# Mutating a nanobody against a DUF6881 domain-containing protein

The target, a DUF6881 domain-containing protein from Pseudomonadota: MNFIRVNWKHDLPSEPTTIYSEVDDSGWELRKVEVFANGAMGYASKLKSAGGTGLSKEPLPSLNEIAIDPQFDPVVISPDDFERIWKTAAS

The starting nanobody, numbered sequentially along its chain: QVQLVESGGGSVQPGESLRLSCQASGRLSDITVAAWYRQAPGKQRELVARILGTISERYGDSAWGRFTISRDNTRNTVYLQMTSLNVEDTAVYYCNGLRPAPDGTPRYIDYWGRGTQVTVSS

Folding the sequences together gives this model.
């Protein structure tokens, strides 16, 4: 089980600037939070979703694969950091 | 310059499947966001699906649950797998790609294919 945050540098108003993912050991996304520049959030889990956000239909790539594009800045985060953003988005 | 060329369109009956392909002339890995849009006669162009790198997909309401976007950077191709097609899916489908501006700013340059016709009729 890994928790990751991907920052994405862009000025596209319709795309998230930060993506948080809870990922199982096989690379499948279990929960996601997308944060937009205006502070809006979308979220998704197996049970509920909002804001147009959905769970990936394919396993997520590794952090090294994500980082190949320099516009992305992926990092491992703690479970507590993920739960904080999840509680904010899904409350 | 990137050129995007769609293929795989055609005529099918309701309930059938089609797979659209979008071939990029440059490296697809340089395209951060790849997408499929569609436009039916008399309607505005609408998002069908987009894939952000290899990390996130979004689907329009009309495609949810039936369509899947994917990309294969080794083949420089973006796919749209469409299942359970119905007559409301009749449209021209366009491939779209966003490439980071070469000047190092956070801007993107967008590219569009010419479209491929999908017709669903009994």
């Amino acid at each position: 089980m890994n928790f990751i945050r991907v920052n994405w540098k862009h000025d596209l108003p319709s795309e998230p600037t930060t993506i948080y993912s809870e990922v199982d050991d096989s690379g499948w996304e279990l929960r996601k939070v997308e944060v937009f520049a205006n502070g809006a959030m979308g979220y998704a889990s197996k049970l509920k979703s909002a804001g147009g956000t959905g769970l990936s239909k394919e396993p997520l790539p590794s952090l090294n694969e994500i980082a190949i594009d320099p516009q992305f800045d992926p990092v491992v985060i703690s479970p507590d950091d993920f739960e904080r953003i999840w509680k904010t988005a899904a409350s | 310059q990137v050129q995007l060329v769609e293929s795989g369109g055609g005529s099918v009956q309701p309930g059938e499947s089609l797979r659209l392909s979008c071939q990029a002339s440059g490296r697809l890995s340089d395209i951060t966001v790849a997408a499929w849009y569609r436009q039916a006669p008399g309607k505005q162009r609408e998002l069908v699906a987009r894939i952000l790198g290899t990390i996130s997909e979004r689907y329009g309401d009309s495609a949810w649950g039936r369509f899947t976007i994917s990309r294969d950077n080794t083949r420089n191709t973006v796919y749209l797998q469409m299942t359970s097609l119905n007559v409301e899916d009749t449209a021209v489908y366009y491939c779209n790609g966003l490439r980071p501006a070469p000047d190092g700013t956070p801007r993107y340059i967008d590219y569009w294919g010419r479209g491929t016709q999908v017709t669903v009729s009994s």

Every structure and statement about binding here comes from computational prediction rather than measurement.

## Design 1

V33I/T54K/G104N was predicted to bind better than the starting nanobody and became the running best. In CDR1, the longer I33 kept valine's contact with target W8 and also reached target E15. In CDR2, K54 traded packing on target P61 for a salt bridge with target E58. N104 in CDR3 made no stable contact, so the first two mutations were the likelier contributors.

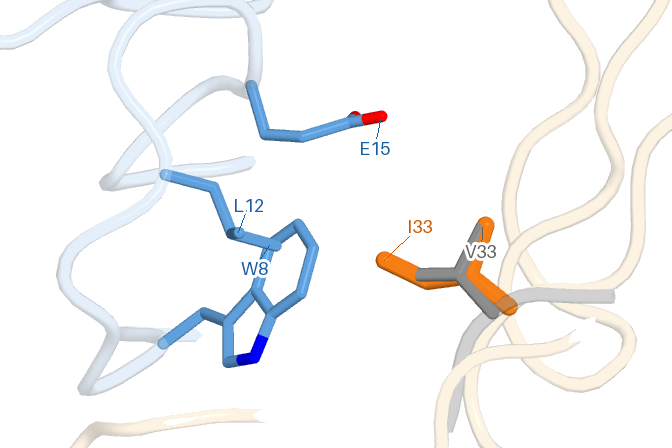
V33I near target W8, L12 and E15, with the old side chain gray, the new one orange and target residues blue. The close-ups each come from a single predicted structure, whose polar contacts are dashed; some don't hold up in repeat predictions, and the text doesn't count them.

## Design 2

With G53R/Y108F the modelled interface improved, and both mutations were kept. Where glycine had offered no lasting contact, R53 in CDR2 paired with target D69 and lay against target F72. F108 in CDR3 stayed on target H10, L12 and Q71 but lost tyrosine's hydrogen bonds and its packing on target W8. The new arginine may have outweighed those losses.

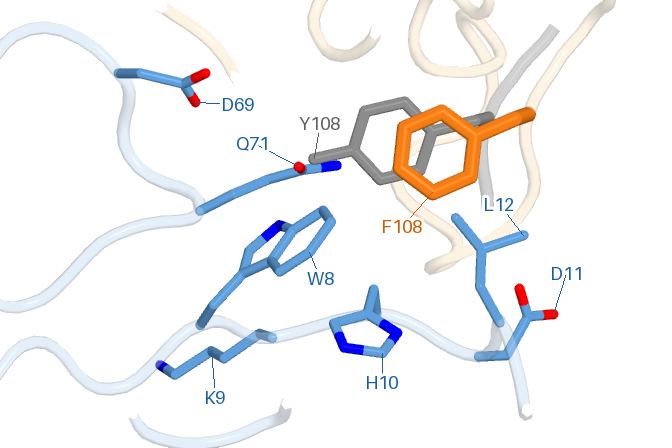
Y108F among target W8, H10, L12 and Q71.

## Design 3

E57T/R58H, both in CDR2, ranked far lower than the running best and was dropped. R58 had formed a salt bridge with target E34, packed on target F36 and G52, and hydrogen-bonded to target T53 and the G51 backbone. The shorter, mostly neutral histidine retained only the target G52 contact. Binder position 57 merely grazed the target either way, pointing to the lost arginine as the cause.

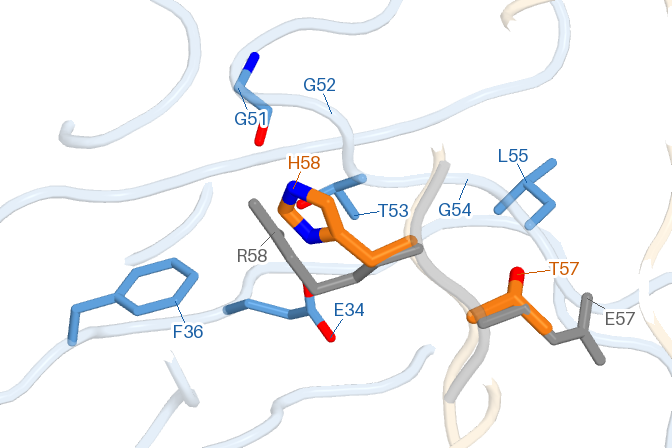
R58H and E57T near target E34, F36 and G51 to L55.

## Design 4

L52A/I55L/R107K ranked higher and became the running best. A52 still touched target W8, though no longer target F72. L55 kept isoleucine's hydrophobic contacts with target P61, I66 and F72 and added a backbone hydrogen bond to target K32. Position 107 in CDR3 only brushed target D11, before and after. Elsewhere, binder T32 gained a hydrogen bond to target D69 and binder P106 one to the target D11 backbone, while R58 lost its bond to target T53. No single mutation could be credited.

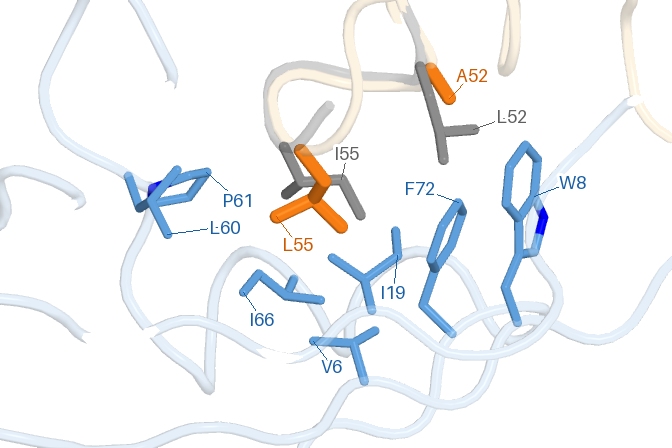
I55L and L52A beside target W8, P61, I66 and F72.

## Design 5

The modelled interface deteriorated sharply with A52L/R53G/R99E, which was discarded. L52 regained target F72, but G53 gave up arginine's contacts with target D69 and F72, and binder K54 lost its salt bridge to target E58. Position 99 in CDR3 made no stable contact with either charge. Losing ion pairs on this acidic surface was the likeliest explanation.

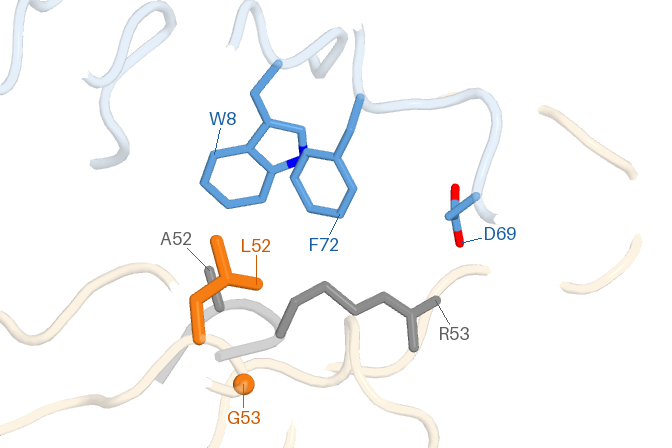
A52L and R53G near target W8, D69 and F72.

## Design 6

A52G/L98M was predicted to bind much worse and was not kept. Without alanine's methyl group, binder position 52 hardly reached target W8, and glycine may also have loosened CDR2. M98 in CDR3 packed on target L12, which leucine had only skimmed. These small contact changes did not fully explain so large a drop.

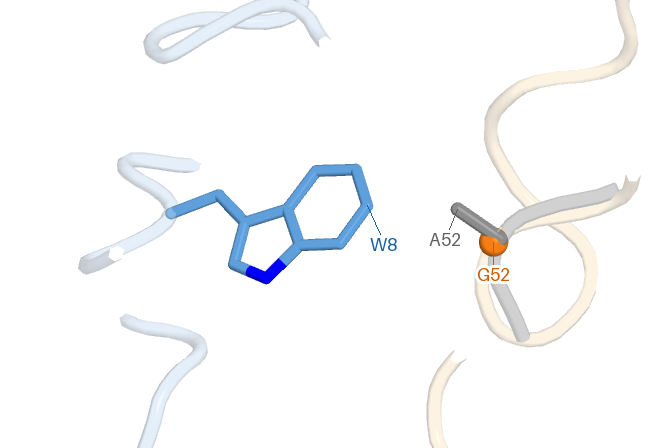
A52G beside target W8.

## Design 7

I33Q/L55Q/P106D ranked far lower, leaving the running best unchanged. Q33 withdrew from target W8 and E15, and Q55 lost target P61 while staying on target I66 and F72. D106 kept the backbone bond to target D11 and gained a salt bridge with target K9. Placing polar amides against hydrophobic surfaces probably cost more than that ion pair returned.

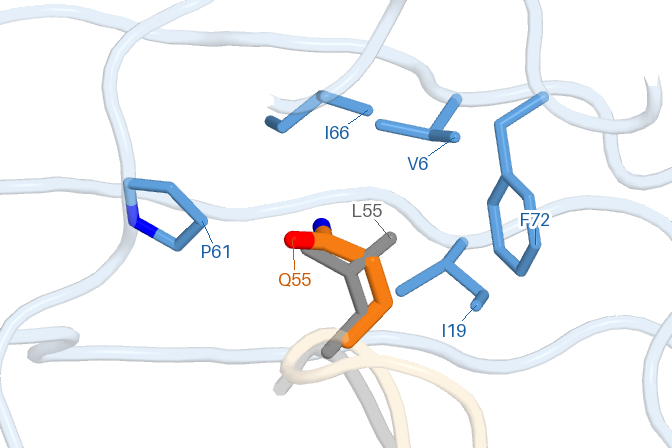
L55Q among target V6, I19, P61, I66 and F72.

## Design 8

L55G/S56A/R58K/F108L also ranked far lower and was set aside. No reliable binding pose emerged, so only the earlier contacts could guide interpretation. The mutations removed leucine's hydrophobic side chain, the serine hydroxyl and arginine guanidinium that had engaged target E34, and the ring resting on target H10, L12 and Q71. Any of these could have mattered.

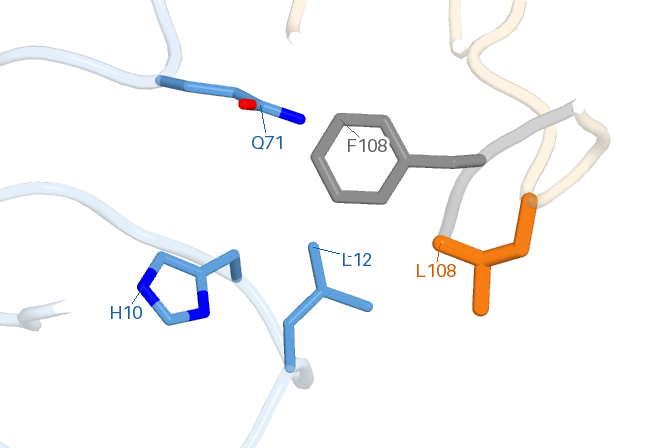
F108L laid onto the earlier design's pose, with target H10, L12 and Q71.

## Design 9

D30S/E57T/T105S left the ranking essentially unchanged and was not adopted. Binder positions 30 in CDR1 and 105 in CDR3 had no lasting contacts before or after, and position 57 stayed at the fringe. Tolerance of E57T here strengthened the case against R58H in design 3.

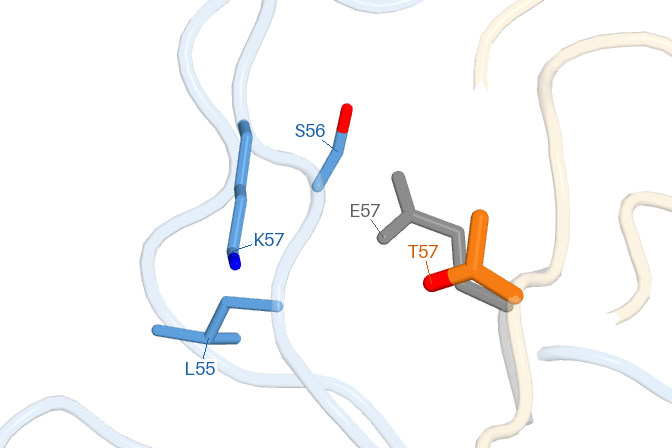
E57T near target L55, S56 and K57.

## Design 10

A52L/K54R/P106V was predicted to bind about as well as the running best, which stayed in place. L52 recovered target F72, and R54 formed salt bridges with target E58 and E65, without a net benefit. V106 reproduced proline's packing on target K9, H10 and D11 and its backbone bond, suggesting that the proline ring was dispensable. A52L now looked an unlikely cause of the drop in design 5.

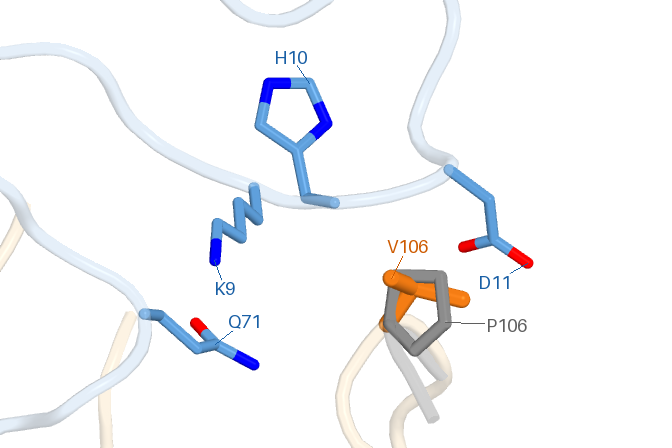
P106V beside target K9, H10, D11 and Q71.

## Design 11

With A52V/L55A/E57R the modelled interface deteriorated greatly, and the mutations were dropped. V52 still packed on target W8, and R57 gained a salt bridge with target E58. However, A55 lost the contacts with target P61, I66 and F72 and the backbone bond to target K32, while binder R58 slipped off target F36 and G52. Alanine was probably too small to anchor CDR2 in the hydrophobic patch.

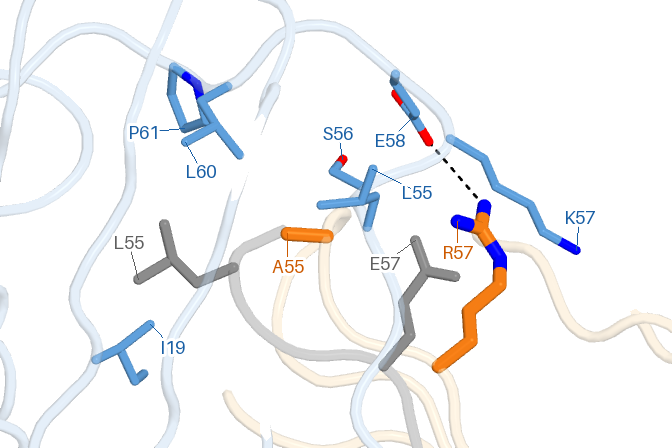
L55A and E57R near target I19, E58, L60 and P61.

## Design 12

I33Y/R58S/L98I ranked far lower and was discarded, with no dependable pose to inspect. Serine lacked the reach and charge that R58 had brought to target E34, and tyrosine may have crowded target W8. L98 had made only marginal contact with target L12, making it a weaker suspect.

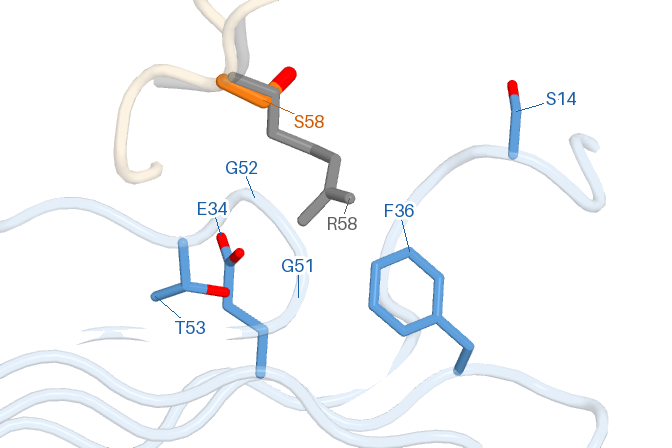
R58S laid onto the earlier design's pose, with target E34, F36, G51 and G52.

## Design 13

A52L/R53N/R58Y/P106K was predicted to bind far worse, so the running best stood. N53 stayed on target F72 but lost the salt bridge with target D69, while Y58 lost target E34 and F36 and scarcely met target G52. L52 again reached target F72. K106 kept its backbone bond but stopped packing on the like-charged target K9. Removing both arginines from their acidic partners probably dominated.

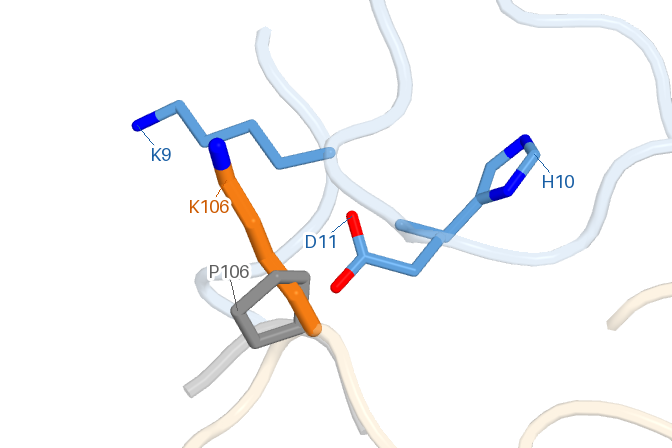
P106K beside target K9, H10 and D11.

## Design 14

The modelled interface deteriorated markedly with L55F/P106V/K107N, which was not carried forward. F55 extended its packing to target V6 and I19 but lost the backbone bond to target K32, and binder K54 came off target P61. V106 preserved proline's contacts and had been tolerated in design 10. The bulky ring may have displaced CDR2, although N107, still only grazing target D11, also removed a positive charge near that acid.

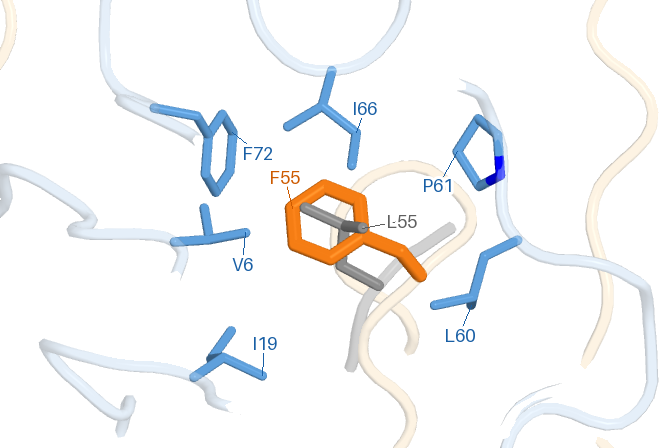
L55F among target V6, I19, P61, I66 and F72.

## Design 15

I33V/L55I/T105S/P106T ranked about level with the running best and did not replace it. V33 held target W8 but lost target E15, and binder T32 lost its bond to target D69. I55 reached target V6 and I19, as phenylalanine had, yet kept the backbone bond to target K32. S105 made a backbone hydrogen bond to target Q71, and T106 added a hydrogen bond to target D11. Gains and losses apparently balanced.

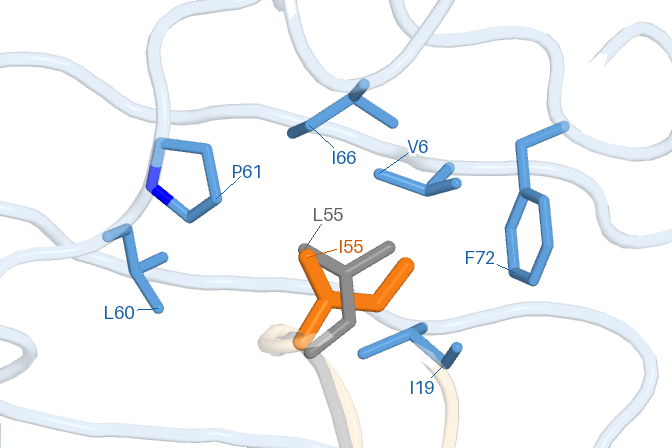
L55I among target V6, I19, P61, I66 and F72.

## Design 16

E57T/A101L/P102G/P106A was predicted to bind better and became the running best. T57 remained peripheral, positions 101 and 102 in CDR3 made no stable contacts, and A106 kept proline's interactions with target K9, H10 and D11. Binder N104 and T105 gained backbone hydrogen bonds to target K9 and Q71, respectively. Replacing two prolines may have let the loop settle, but the target Q71 bond had also appeared in lower-ranked designs, and the cause remained uncertain.

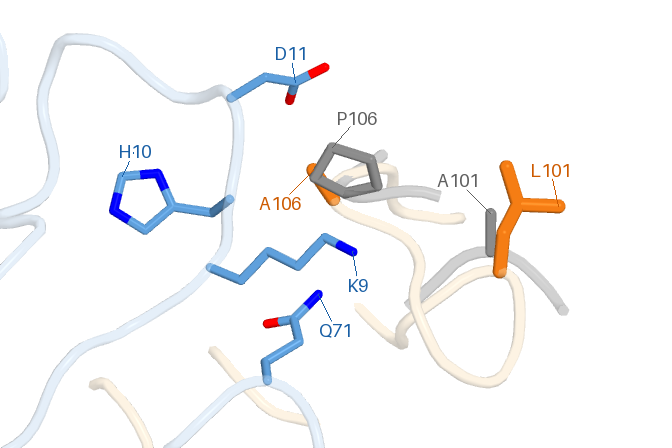
P106A and A101L with target K9, H10, D11 and Q71.

## The final design

Design 16 was the best overall, combining the mutations of designs 1, 2, 4 and 16. It ranked far higher than the start, with a confidently predicted interface.

Its sequence: QVQLVESGGGSVQPGESLRLSCQASGRLSDITIAAWYRQAPGKQRELVARIARKLSTRYGDSAWGRFTISRDNTRNTVYLQMTSLNVEDTAVYYCNGLRPLGDNTAKFIDYWGRGTQVTVSS

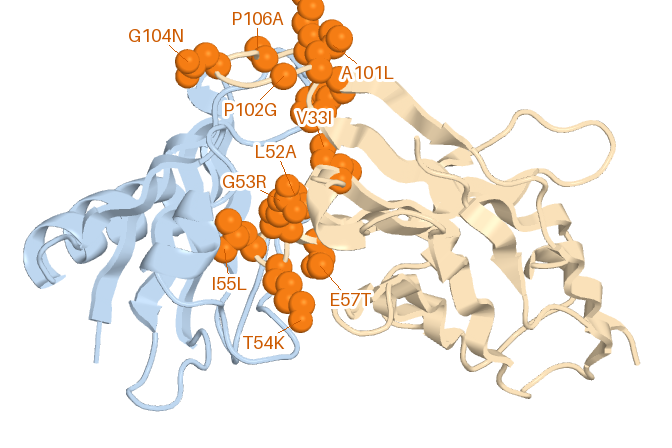
The final complex, with the target pale blue, the binder pale orange and side chains that differ from the start as orange spheres.

## What this target wants from a binder

The predictions favored a CDR2 that paired positive charges with target acids: R53 with D69, K54 or R54 with E58, and R58 with E34. Binder R50 against target E15 and binder S56 against target E34 completed this polar network. Every design replacing R58 or R53 ranked far lower, though each carried other mutations too.

They also favored medium aliphatic side chains on the hydrophobic surface: leucine or isoleucine at binder position 55 against target I66 and F72, and isoleucine or valine at 33 against target W8. Binder T32 and an alanine or leucine at 52 also covered that tryptophan. In CDR3, F108 rested on target H10, L12 and Q71, while position 106 bonded through its backbone to target D11 and accepted proline, alanine, valine or threonine.

On the same computed evidence, the changes to avoid were removing those arginines, putting tiny, polar or aromatic residues at 55, and, less certainly, using glycine at 52 or glutamine or tyrosine at 33. New salt bridges at the edge did not rescue designs that had weakened the central packing.